# Minibinder mutations against the Stress responsive A/B Barrel Domain protein

Target (Stress responsive A/B Barrel Domain protein, bacterial): MVEHIVLFEIKEDASNESVMSMLEGLRRLKGEIPEIVELAVGRNFSDRGKSFEYGLLVRFESPEALEAYRKHPAHQDVLDRLIKPVVSDVLAVDFEW

Starting design (minibinder, 63 residues): MSKEEFREILRFMVSRFKEDLREAMENGGSPEAVMERFLQELLNFMAEYGEGMEEELREVMAE

A model of the two together, with the target as the first chain:
Amino acid sequence: MVEHIVLFEIKEDASNESVMSMLEGLRRLKGEIPEIVELAVGRNFSDRGKSFEYGLLVRFESPEALEAYRKHPAHQDVLDRLIKPVVSDVLAVDFEW
Amino acid sequence: MSKEEFREILRFMVSRFKEDLREAMENGGSPEAVMERFLQELLNFMAEYGEGMEEELREVMAE
């Protein structure tokens, strides 16, 4: 199993609507990308500014499945159209278990 | 907090996550709920202590 973790810092000028569109786009990927075993989206309510406000956790069966996800057209569309316009910084890590 | 303390706490969080996830998958629980809880804990941990700790995060995850 592989856990793919992405933490997002949101741009100061991003609208609530654009953030919600990003989150919806991420959640829809589970139905569009067969390699996804499970997907969760989370948010931080405690502090703002220099911290990551949102996170994504995606489980795959293997590193090969994660690579297929990275290249999938649905993921590329969400990344380019919904994530990049909203996000100022990204921290991505993976672990295998 | 020191870098070693950061690593120690994060290792505990990851170890517990793996145990809880395996339990949920094997016993008909909710793997999604376990993932959501861990993600929330990680976001909170990084907000409190994560500044300057990206390398330490990557090291623990690569273990």
């Amino acid at each position: 199993m592989v856990e793919h973790i992405v933490l997002f810092e949101i741009k100061e000028d991003a609208s609530n609507e654009s953030v919600m569109s990003m989150l919806e786009g991420l959640r829809r990927l589970k139905g569009e990308i067969p390699e996804i075993v499970e997907l969760a989206v989370g948010r931080n309510f405690s502090d703002r500014g220099k911290s990551f406000e949102y996170g994504l956790l995606v489980r795959f069966e293997s590193p090969e499945a994660l690579e297929a996800y990275r290249k999938h057209p649905a993921h590329q569309d969400v990344l380019d159209r919904l994530i990049k316009p909203v996000v100022s910084d990204v921290l991505a890590v993976d672990f295998e278990w | 907090m020191s870098k070693e303390e950061f690593r120690e706490i994060l290792r505990f969080m990851v170890s517990r996550f793996k145990e809880d996830l395996r339990e949920a998958m094997e016993n008909g629980g909710s793997p999604e709920a376990v993932m959501e809880r861990f993600l929330q804990e990680l976001l909170n941990f990084m907000a409190e202590y994560g500044e300057g700790m990206e390398e330490e995060l990557r090291e623990v995850m690569a273990e």

Everything said here about binding comes from computed models and predictions; none of it was measured in a laboratory.

## Step 1: Leu57Met

This single mutation in helix 3 of the binder ranked worse than the starting design, which stayed the best design so far. Leu57 had packed against the target's Leu91 and Val93. Met57 kept Leu91 but exchanged Val93 for Leu7, and the binder's Leu43 lost its contact with the target's Phe52. Both side chains are greasy, so the likely issue is fit: the longer, more flexible Met seems to have settled less neatly here.

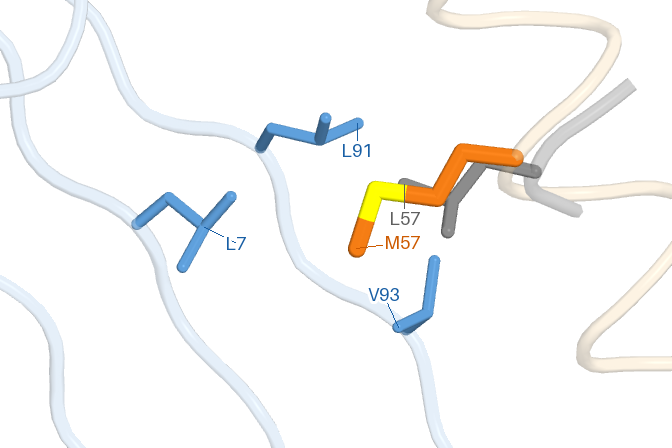
Leu57Met in close-up, with the old side chain in gray, the new one in orange and the target's Leu7, Leu91 and Val93 in blue. The close-ups each come from a single predicted structure, whose polar contacts are dashed; the text follows the consensus of the predictions, so the two can differ.

## Step 2: Val14Phe/Glu54Leu

Tried together on the starting design, these mutations ranked far worse, and the starting design was kept. Val14, in helix 1, had packed on the target's Phe95, while Glu54, in helix 3, had rested against Leu91. The model could not place the double mutant reliably, so there are no new contacts to read. Phe is much bulkier than Val and may have crowded its site, but the pair doesn't show which mutation did the harm.

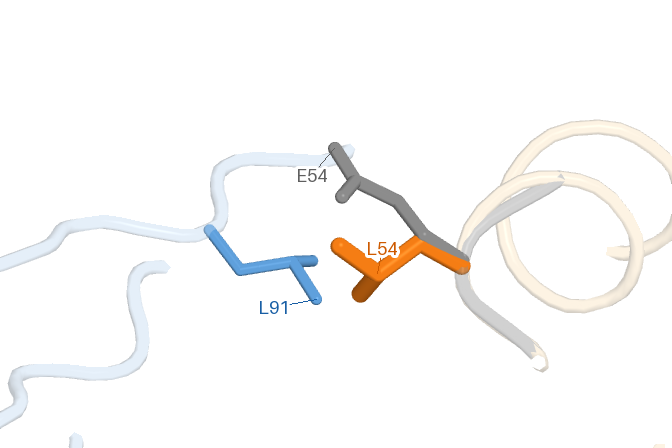
Glu54Leu beside the target's Leu91, with the variant laid onto the earlier design's pose.

## Step 3: Phe17Ser/Arg58Met

The starting design remained the best after this pair, which ranked far worse. Phe17, in helix 1, had covered the target's Glu3, Leu57 and Phe95. Arg58, in helix 3, had hydrogen-bonded through its side chain to the backbone of Ala92 and packed on Val93. No trustworthy pose came out for the variant. Ser is too small to replace the surface of Phe, which probably cost packing, though the loss of Arg58 could also have contributed.

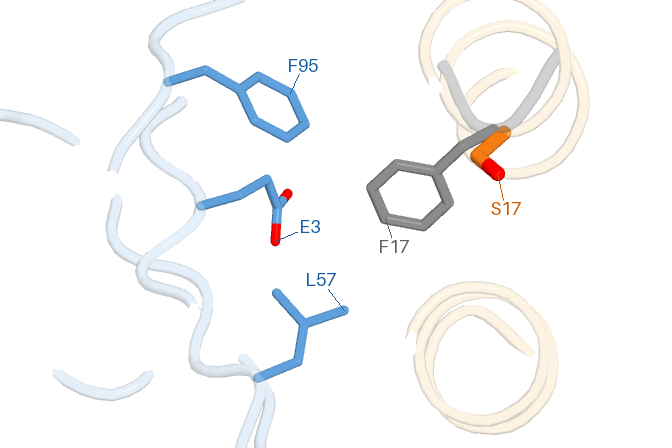
Phe17Ser beside the target's Glu3, Leu57 and Phe95, with the variant laid onto the earlier design's pose.

## Step 4: Glu32Lys/Met35Asn

Here two helix 2 residues changed, and the result ranked worse than the starting design, which was not replaced. Glu32 had sat near the target's Glu38, a like charge; Lys32 still touched Glu38, now with opposite charge. Met35 had packed on Glu38, Leu39, Leu57, Val58 and Arg59, whereas Asn35 kept only Leu57 and gained a hydrogen bond to Arg59. Elsewhere, Phe17 lost Leu57 and Met61 lost Ile5. A plausible reading is that the lost packing outweighed the better charge match.

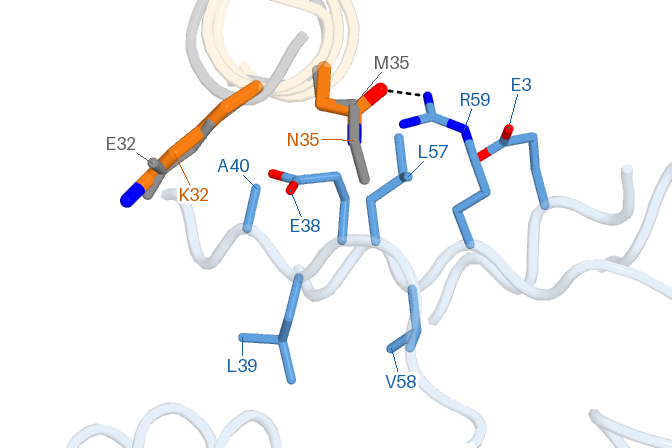
Met35Asn and Glu32Lys in close-up, with target residues including Glu38, Leu57 and Arg59.

## Step 5: Phe38Val/Ala47Leu

Another helix 2 pair on the starting design, this one ranked far worse and was dropped. Phe38 had only grazed the target's Ile5 and Leu57, and Ala47 had come near Asn44, Ser46 and Ser51 without settling on them. The variant had no dependable pose. Such light contacts don't explain so large a drop. One possibility is that the changes in size, smaller at 38 and larger at 47, disturbed how the binder's own helices pack.

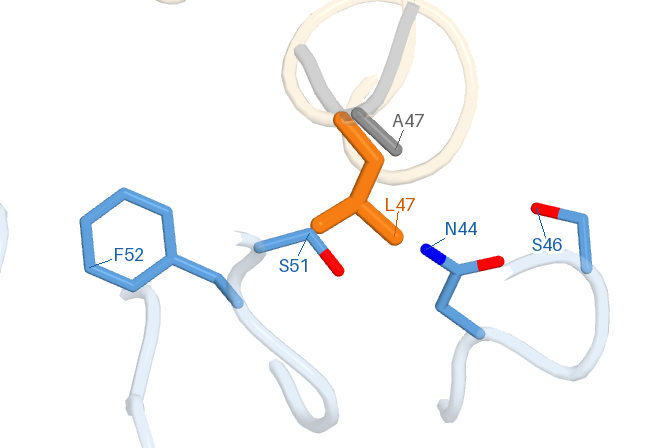
Ala47Leu beside the target's Asn44, Ser46, Ser51 and Phe52, with the variant laid onto the earlier design's pose.

## Step 6: Met35Ile/Leu43Phe

These mutations ranked far worse, again leaving the starting design in place. Leu43, in helix 2, had been one of the busiest binder residues, touching the target's Leu7, Gly42, Arg43, Asn44, Phe52, Tyr54 and Gly55. Met35 had its broad contacts around Glu38 and Arg59. With the variant's pose uncertain, the cause has to be inferred: a site so closely surrounded may have no room for a Phe ring. The part played by Met35Ile can't be separated.

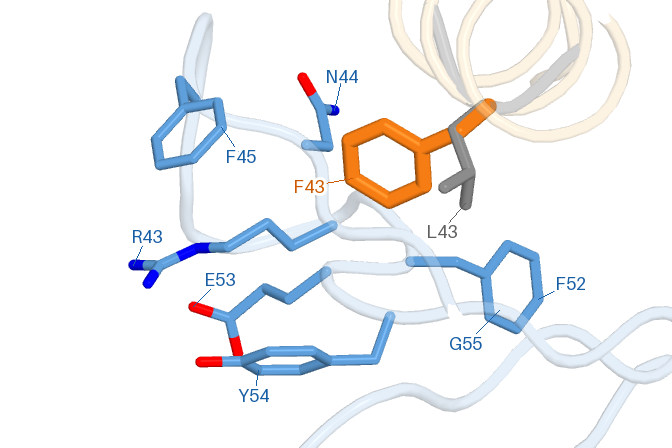
Leu43Phe beside target residues including Arg43, Phe52, Tyr54 and Gly55, with the variant laid onto the earlier design's pose.

## Step 7: Phe17Tyr/Glu48Asn/Leu57Met

This triple mutant ranked better than the starting design and became the best design so far. Tyr17 kept its packing on the target's Glu3 and Phe95 and added a hydrogen bond to Glu3, though it lost Leu57. Asn48, in helix 2, now touched Arg48, where Glu48 had made no steady contact. Met57 kept both Leu91 and Val93, unlike in step 1. Since Leu57Met alone had ranked worse, the gain probably came from the other two mutations or from the combination; Tyr's added polar group beside Glu3 is one candidate.

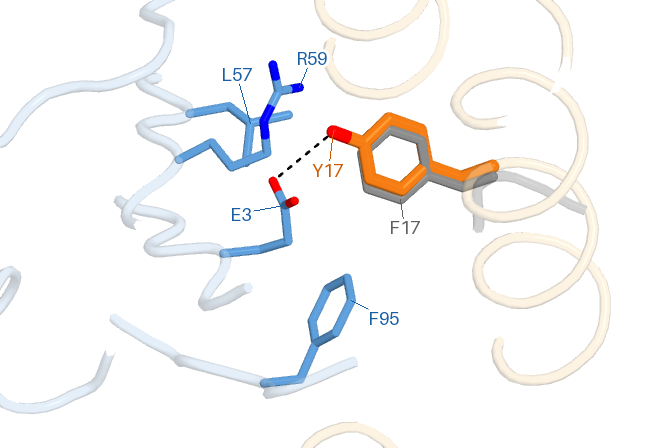
Phe17Tyr in close-up, with the target's Glu3, Leu57, Arg59 and Phe95.

## Step 8: Tyr17Arg/Arg22His/Pro31Gln

Built on the step 7 design, this triple ranked far worse, so that design was retained. Tyr17 had packed on the target's Glu3 and Phe95, Arg22 in helix 1 on Trp97, and Pro31, at helix 2, had just reached Arg59. The variant could not be posed with confidence. Arg17 would bring a charge opposite to that of Glu3 but give up the aromatic ring facing Phe95, a possible cost. The three effects remain tangled.

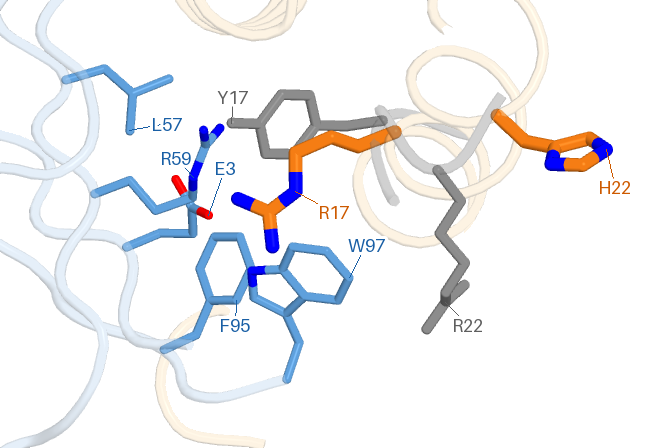
Tyr17Arg and Arg22His beside target residues including Glu3, Phe95 and Trp97, with the variant laid onto the earlier design's pose.

## Step 9: Tyr17Phe/Met35Asn

The step 7 design also survived this pair, which ranked far worse. This time the pose was readable. Phe17 regained the target's Leu57 and kept Glu3 and Phe95, but the hydrogen bond to Glu3 was gone. Asn35 held a hydrogen bond to Arg59 and lost the packing Met35 had made on Glu38, Leu39, Ala40 and Leu57. Leu39 of the binder also let go of Leu57. Fewer greasy contacts around position 35 probably hurt, along with the lost bond at 17.

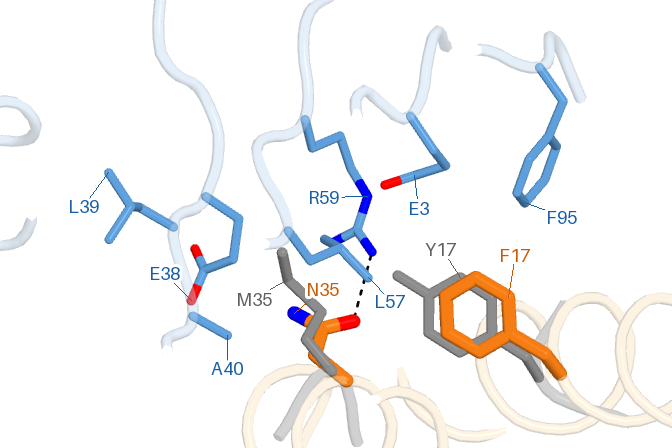
Met35Asn and Tyr17Phe in close-up, with target residues including Glu3, Leu57, Arg59 and Phe95.

## Step 10: Tyr17Phe/Glu36Ala/Met57Phe

Against the step 7 design, this combination ranked far worse and was not carried forward. It removed the hydroxyl of Tyr17 that bonded with the target's Glu3, trimmed Glu36, a helix 2 residue lying loosely near Ala40 and Val41, and put a ring where Met57 had packed on Leu91 and Val93. The pose was unreliable. The rigid Phe57 may have fitted poorly where flexible Met had adapted, but nothing here isolates it.

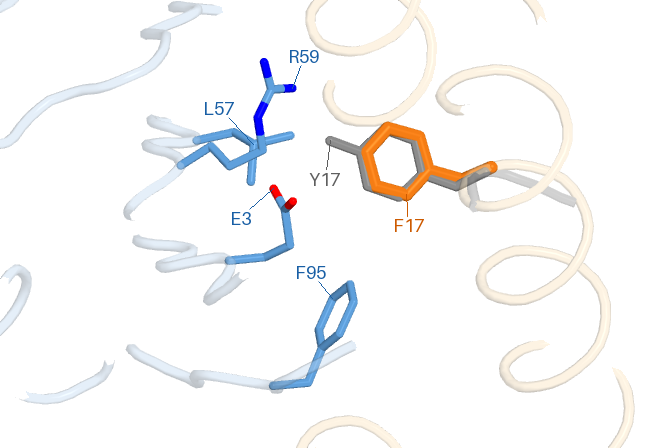
Tyr17Phe beside the target's Glu3, Leu57, Arg59 and Phe95, with the variant laid onto the earlier design's pose.

## Step 11: Glu32Arg/Asn44Val/Arg58Phe

This set ranked about the same as the step 7 design, which therefore stayed the best. Arg32 still packed on the target's Glu38, and Val44 in helix 2 remained at the fringe near Asn44. Phe58 gave up Arg58's hydrogen bond to the backbone of Ala92 and packed on Leu91 and Val93 instead. The binder's Arg22 lost Trp97, and its Leu43 lost Asn44. Gains and losses may simply have balanced, with greasy packing replacing a polar contact.

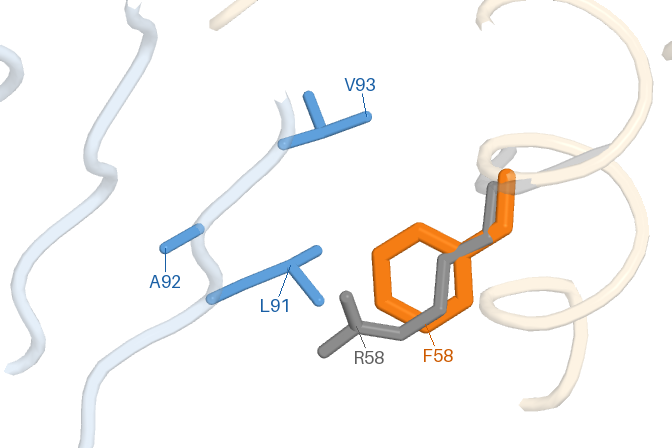
Arg58Phe in close-up, with the target's Leu91, Ala92 and Val93.

## Step 12: Met35Asn/Gln40Asp/Leu43Asp

All three mutations fell in helix 2, and together they ranked far worse than the step 7 design, which was kept. Gln40 had lain near the target's Arg43 and Phe45, while Leu43 was still surrounded by Leu7, Phe52, Tyr54 and their neighbors. No confident placement was found. A charged Asp at 43 would probably pay heavily for sitting among greasy residues, even with the target's Arg43 nearby, but the other two changes may have added to the damage.

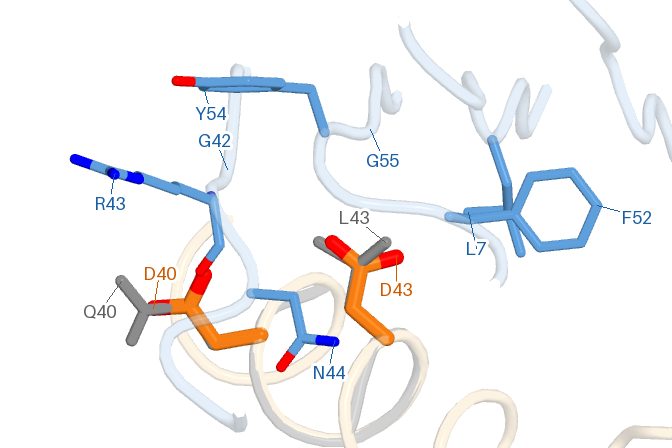
Leu43Asp and Gln40Asp beside target residues including Leu7, Arg43, Phe52 and Tyr54, with the variant laid onto the earlier design's pose.

## Step 13: Tyr17Met/Met35Tyr

With Tyr17 and Met35 both replaced, the variant ranked far worse, and the step 7 design held its place. Met17 could not make Tyr17's hydrogen bond to the target's Glu3, and it lacked the ring that had faced Phe95. Tyr35 put a bulky ring where Met35 had packed on Glu38, Leu39, Ala40, Leu57 and Arg59. The pose was not reliable. Either loss of the polar aromatic at 17 or crowding at 35 could be responsible.

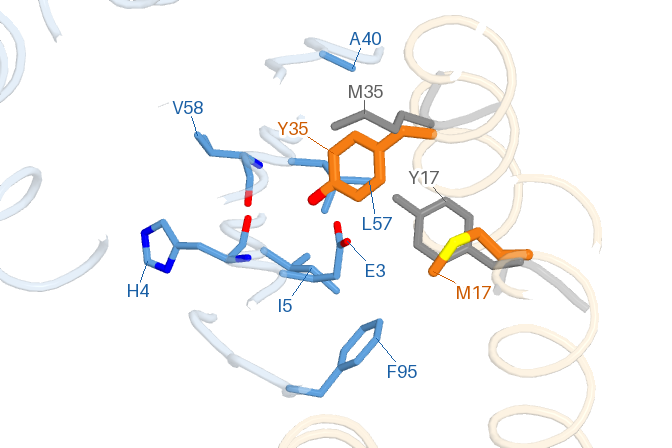
Met35Tyr and Tyr17Met beside target residues including Glu3, Ala40, Leu57 and Phe95, with the variant laid onto the earlier design's pose.

## Step 14: Pro31Ser/Met35Thr

This helix 2 pair ranked better than the step 7 design and took over as the best design so far. Ser31 came near the target's Glu38 as well as Arg59. Thr35 packed only on Leu57 but hydrogen-bonded to Arg59, and the backbone of Glu32 gained a hydrogen bond to Glu38. The binder's Leu43 lost Leu7 and Asn44. Thr's small, partly polar side chain may suit this mixed spot; Asn had made the same bond to Arg59 without success, so that bond alone isn't the explanation.

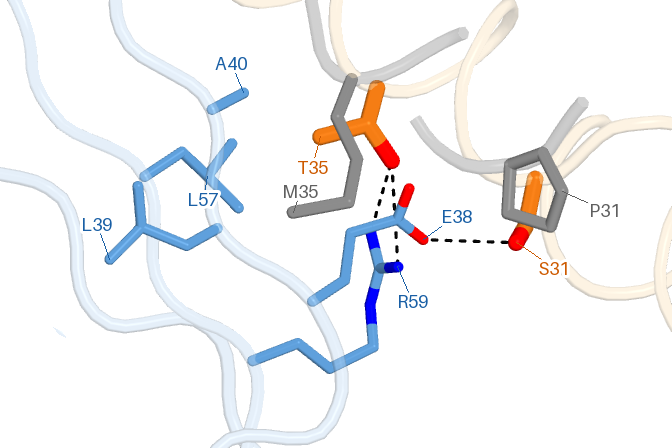
Met35Thr and Pro31Ser in close-up, with the target's Glu38, Leu39, Ala40, Leu57 and Arg59.

## Step 15: Glu32Ile/Leu43Glu/Glu54Lys

Made on the step 14 design, these mutations ranked far worse and were discarded. Glu32 had just gained its backbone bond to the target's Glu38, Leu43 was packing on Gly42, Arg43, Tyr54 and Gly55, and Glu54 lay on Leu91. The variant lacked a credible pose. As with Asp earlier, a charge at 43 was probably costly in a pocket that Leu fills with greasy surface, although the contributions of 32 and 54 are unknown.

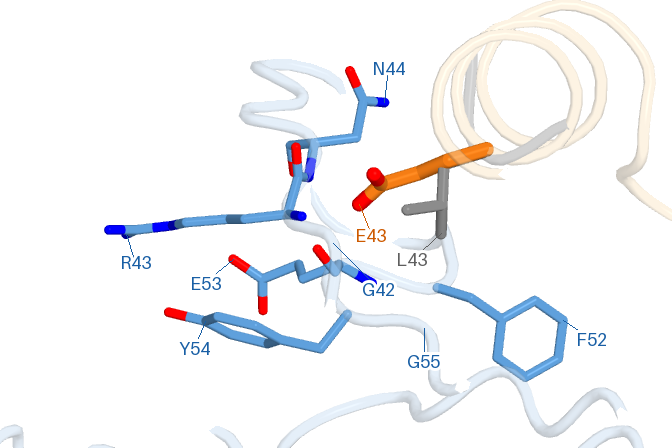
Leu43Glu beside target residues including Gly42, Arg43, Tyr54 and Gly55, with the variant laid onto the earlier design's pose.

## Step 16: Val14Lys

Alone on the step 14 design, this helix 1 mutation ranked better and became the best design so far. Lys14 still packed on the target's Phe95, as Val14 had, and the binder's Leu43 regained Leu7. The contacts explain little of the gain. Perhaps the long carbon chain of Lys covers Phe95 while its charged end stays in water.

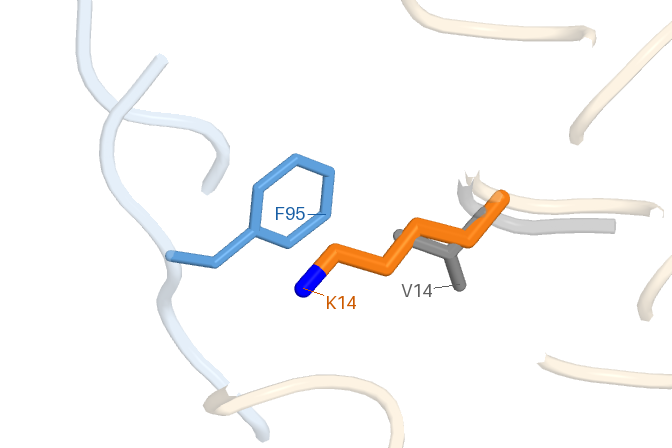
Val14Lys in close-up, with the target's Phe95.

## Step 17: Glu36Ala/Asn44Gln/Arg58Phe

Measured against the step 16 design, this triple ranked far worse, so step 16 stood. Glu36 and Asn44 had only brushed the target's Ala40 and Asn44, and Arg58 now packed on Leu91. The pose was uncertain, and such modest contacts don't account for the size of the drop. Arg58Phe had been tolerated in step 11 in other company, so it is unlikely to be the whole cause.

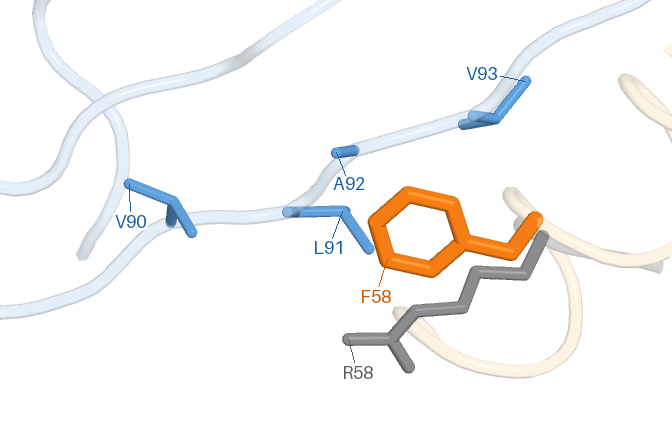
Arg58Phe beside the target's Val90, Leu91, Ala92 and Val93, with the variant laid onto the earlier design's pose.

## The final design

The step 16 design finished as the overall best. It ranked far better than the starting design, with a confidently predicted interface, and carries Val14Lys, Phe17Tyr, Pro31Ser, Met35Thr, Glu48Asn and Leu57Met.

Final design: MSKEEFREILRFMKSRYKEDLREAMENGGSSEAVTERFLQELLNFMANYGEGMEEEMREVMAE

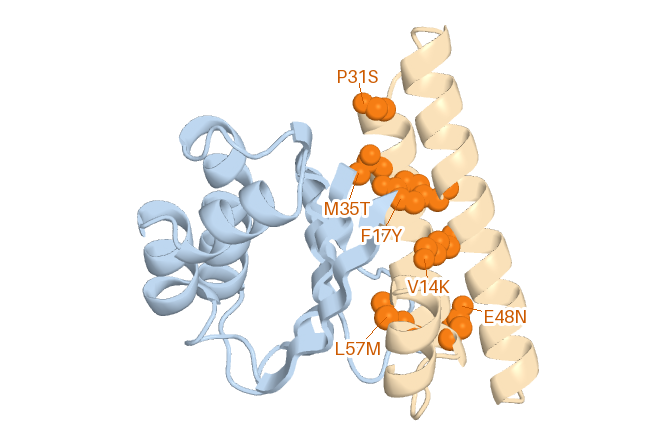
The whole final complex, with the target in pale blue, the binder in pale orange and the side chains that differ from the start as orange spheres.

## What this target wants from a binder

The predictions favor a greasy core with polar contacts around it. In helix 2, position 43 should stay Leu: Phe, Asp and Glu all ranked far worse there, though always alongside other mutations. Leu39 and Leu42 supply more of the modelled greasy contact, but neither was tested.

In helix 1, position 17 favors an aromatic side chain with a polar group, able to pack on the target's Phe95 and bond with Glu3. Tyr came in with a better-ranked set, and every set that replaced it ranked far worse. Position 14 has the cleanest evidence: Lys beat Val on its own. Lys18, Leu21 and Met25 complete the modelled contact with Phe95, Arg59 and Trp97, untested.

Position 35 favors Thr, next to Leu57 and Arg59. Asn, Ile and Tyr appeared only in sets that ranked worse or far worse, so a hydrogen bond to Arg59 isn't enough by itself. In helix 3, position 57 wants a flexible or compact greasy side chain, with Met's value depending on its surroundings, while position 58 accepted Phe in one set but not in another.

The main things to avoid are charge at 43, loss of the polar ring at 17, and bulky rings at 43 or 35. Because most of these mutations were tested in groups, the advice on single positions, apart from 14, remains tentative.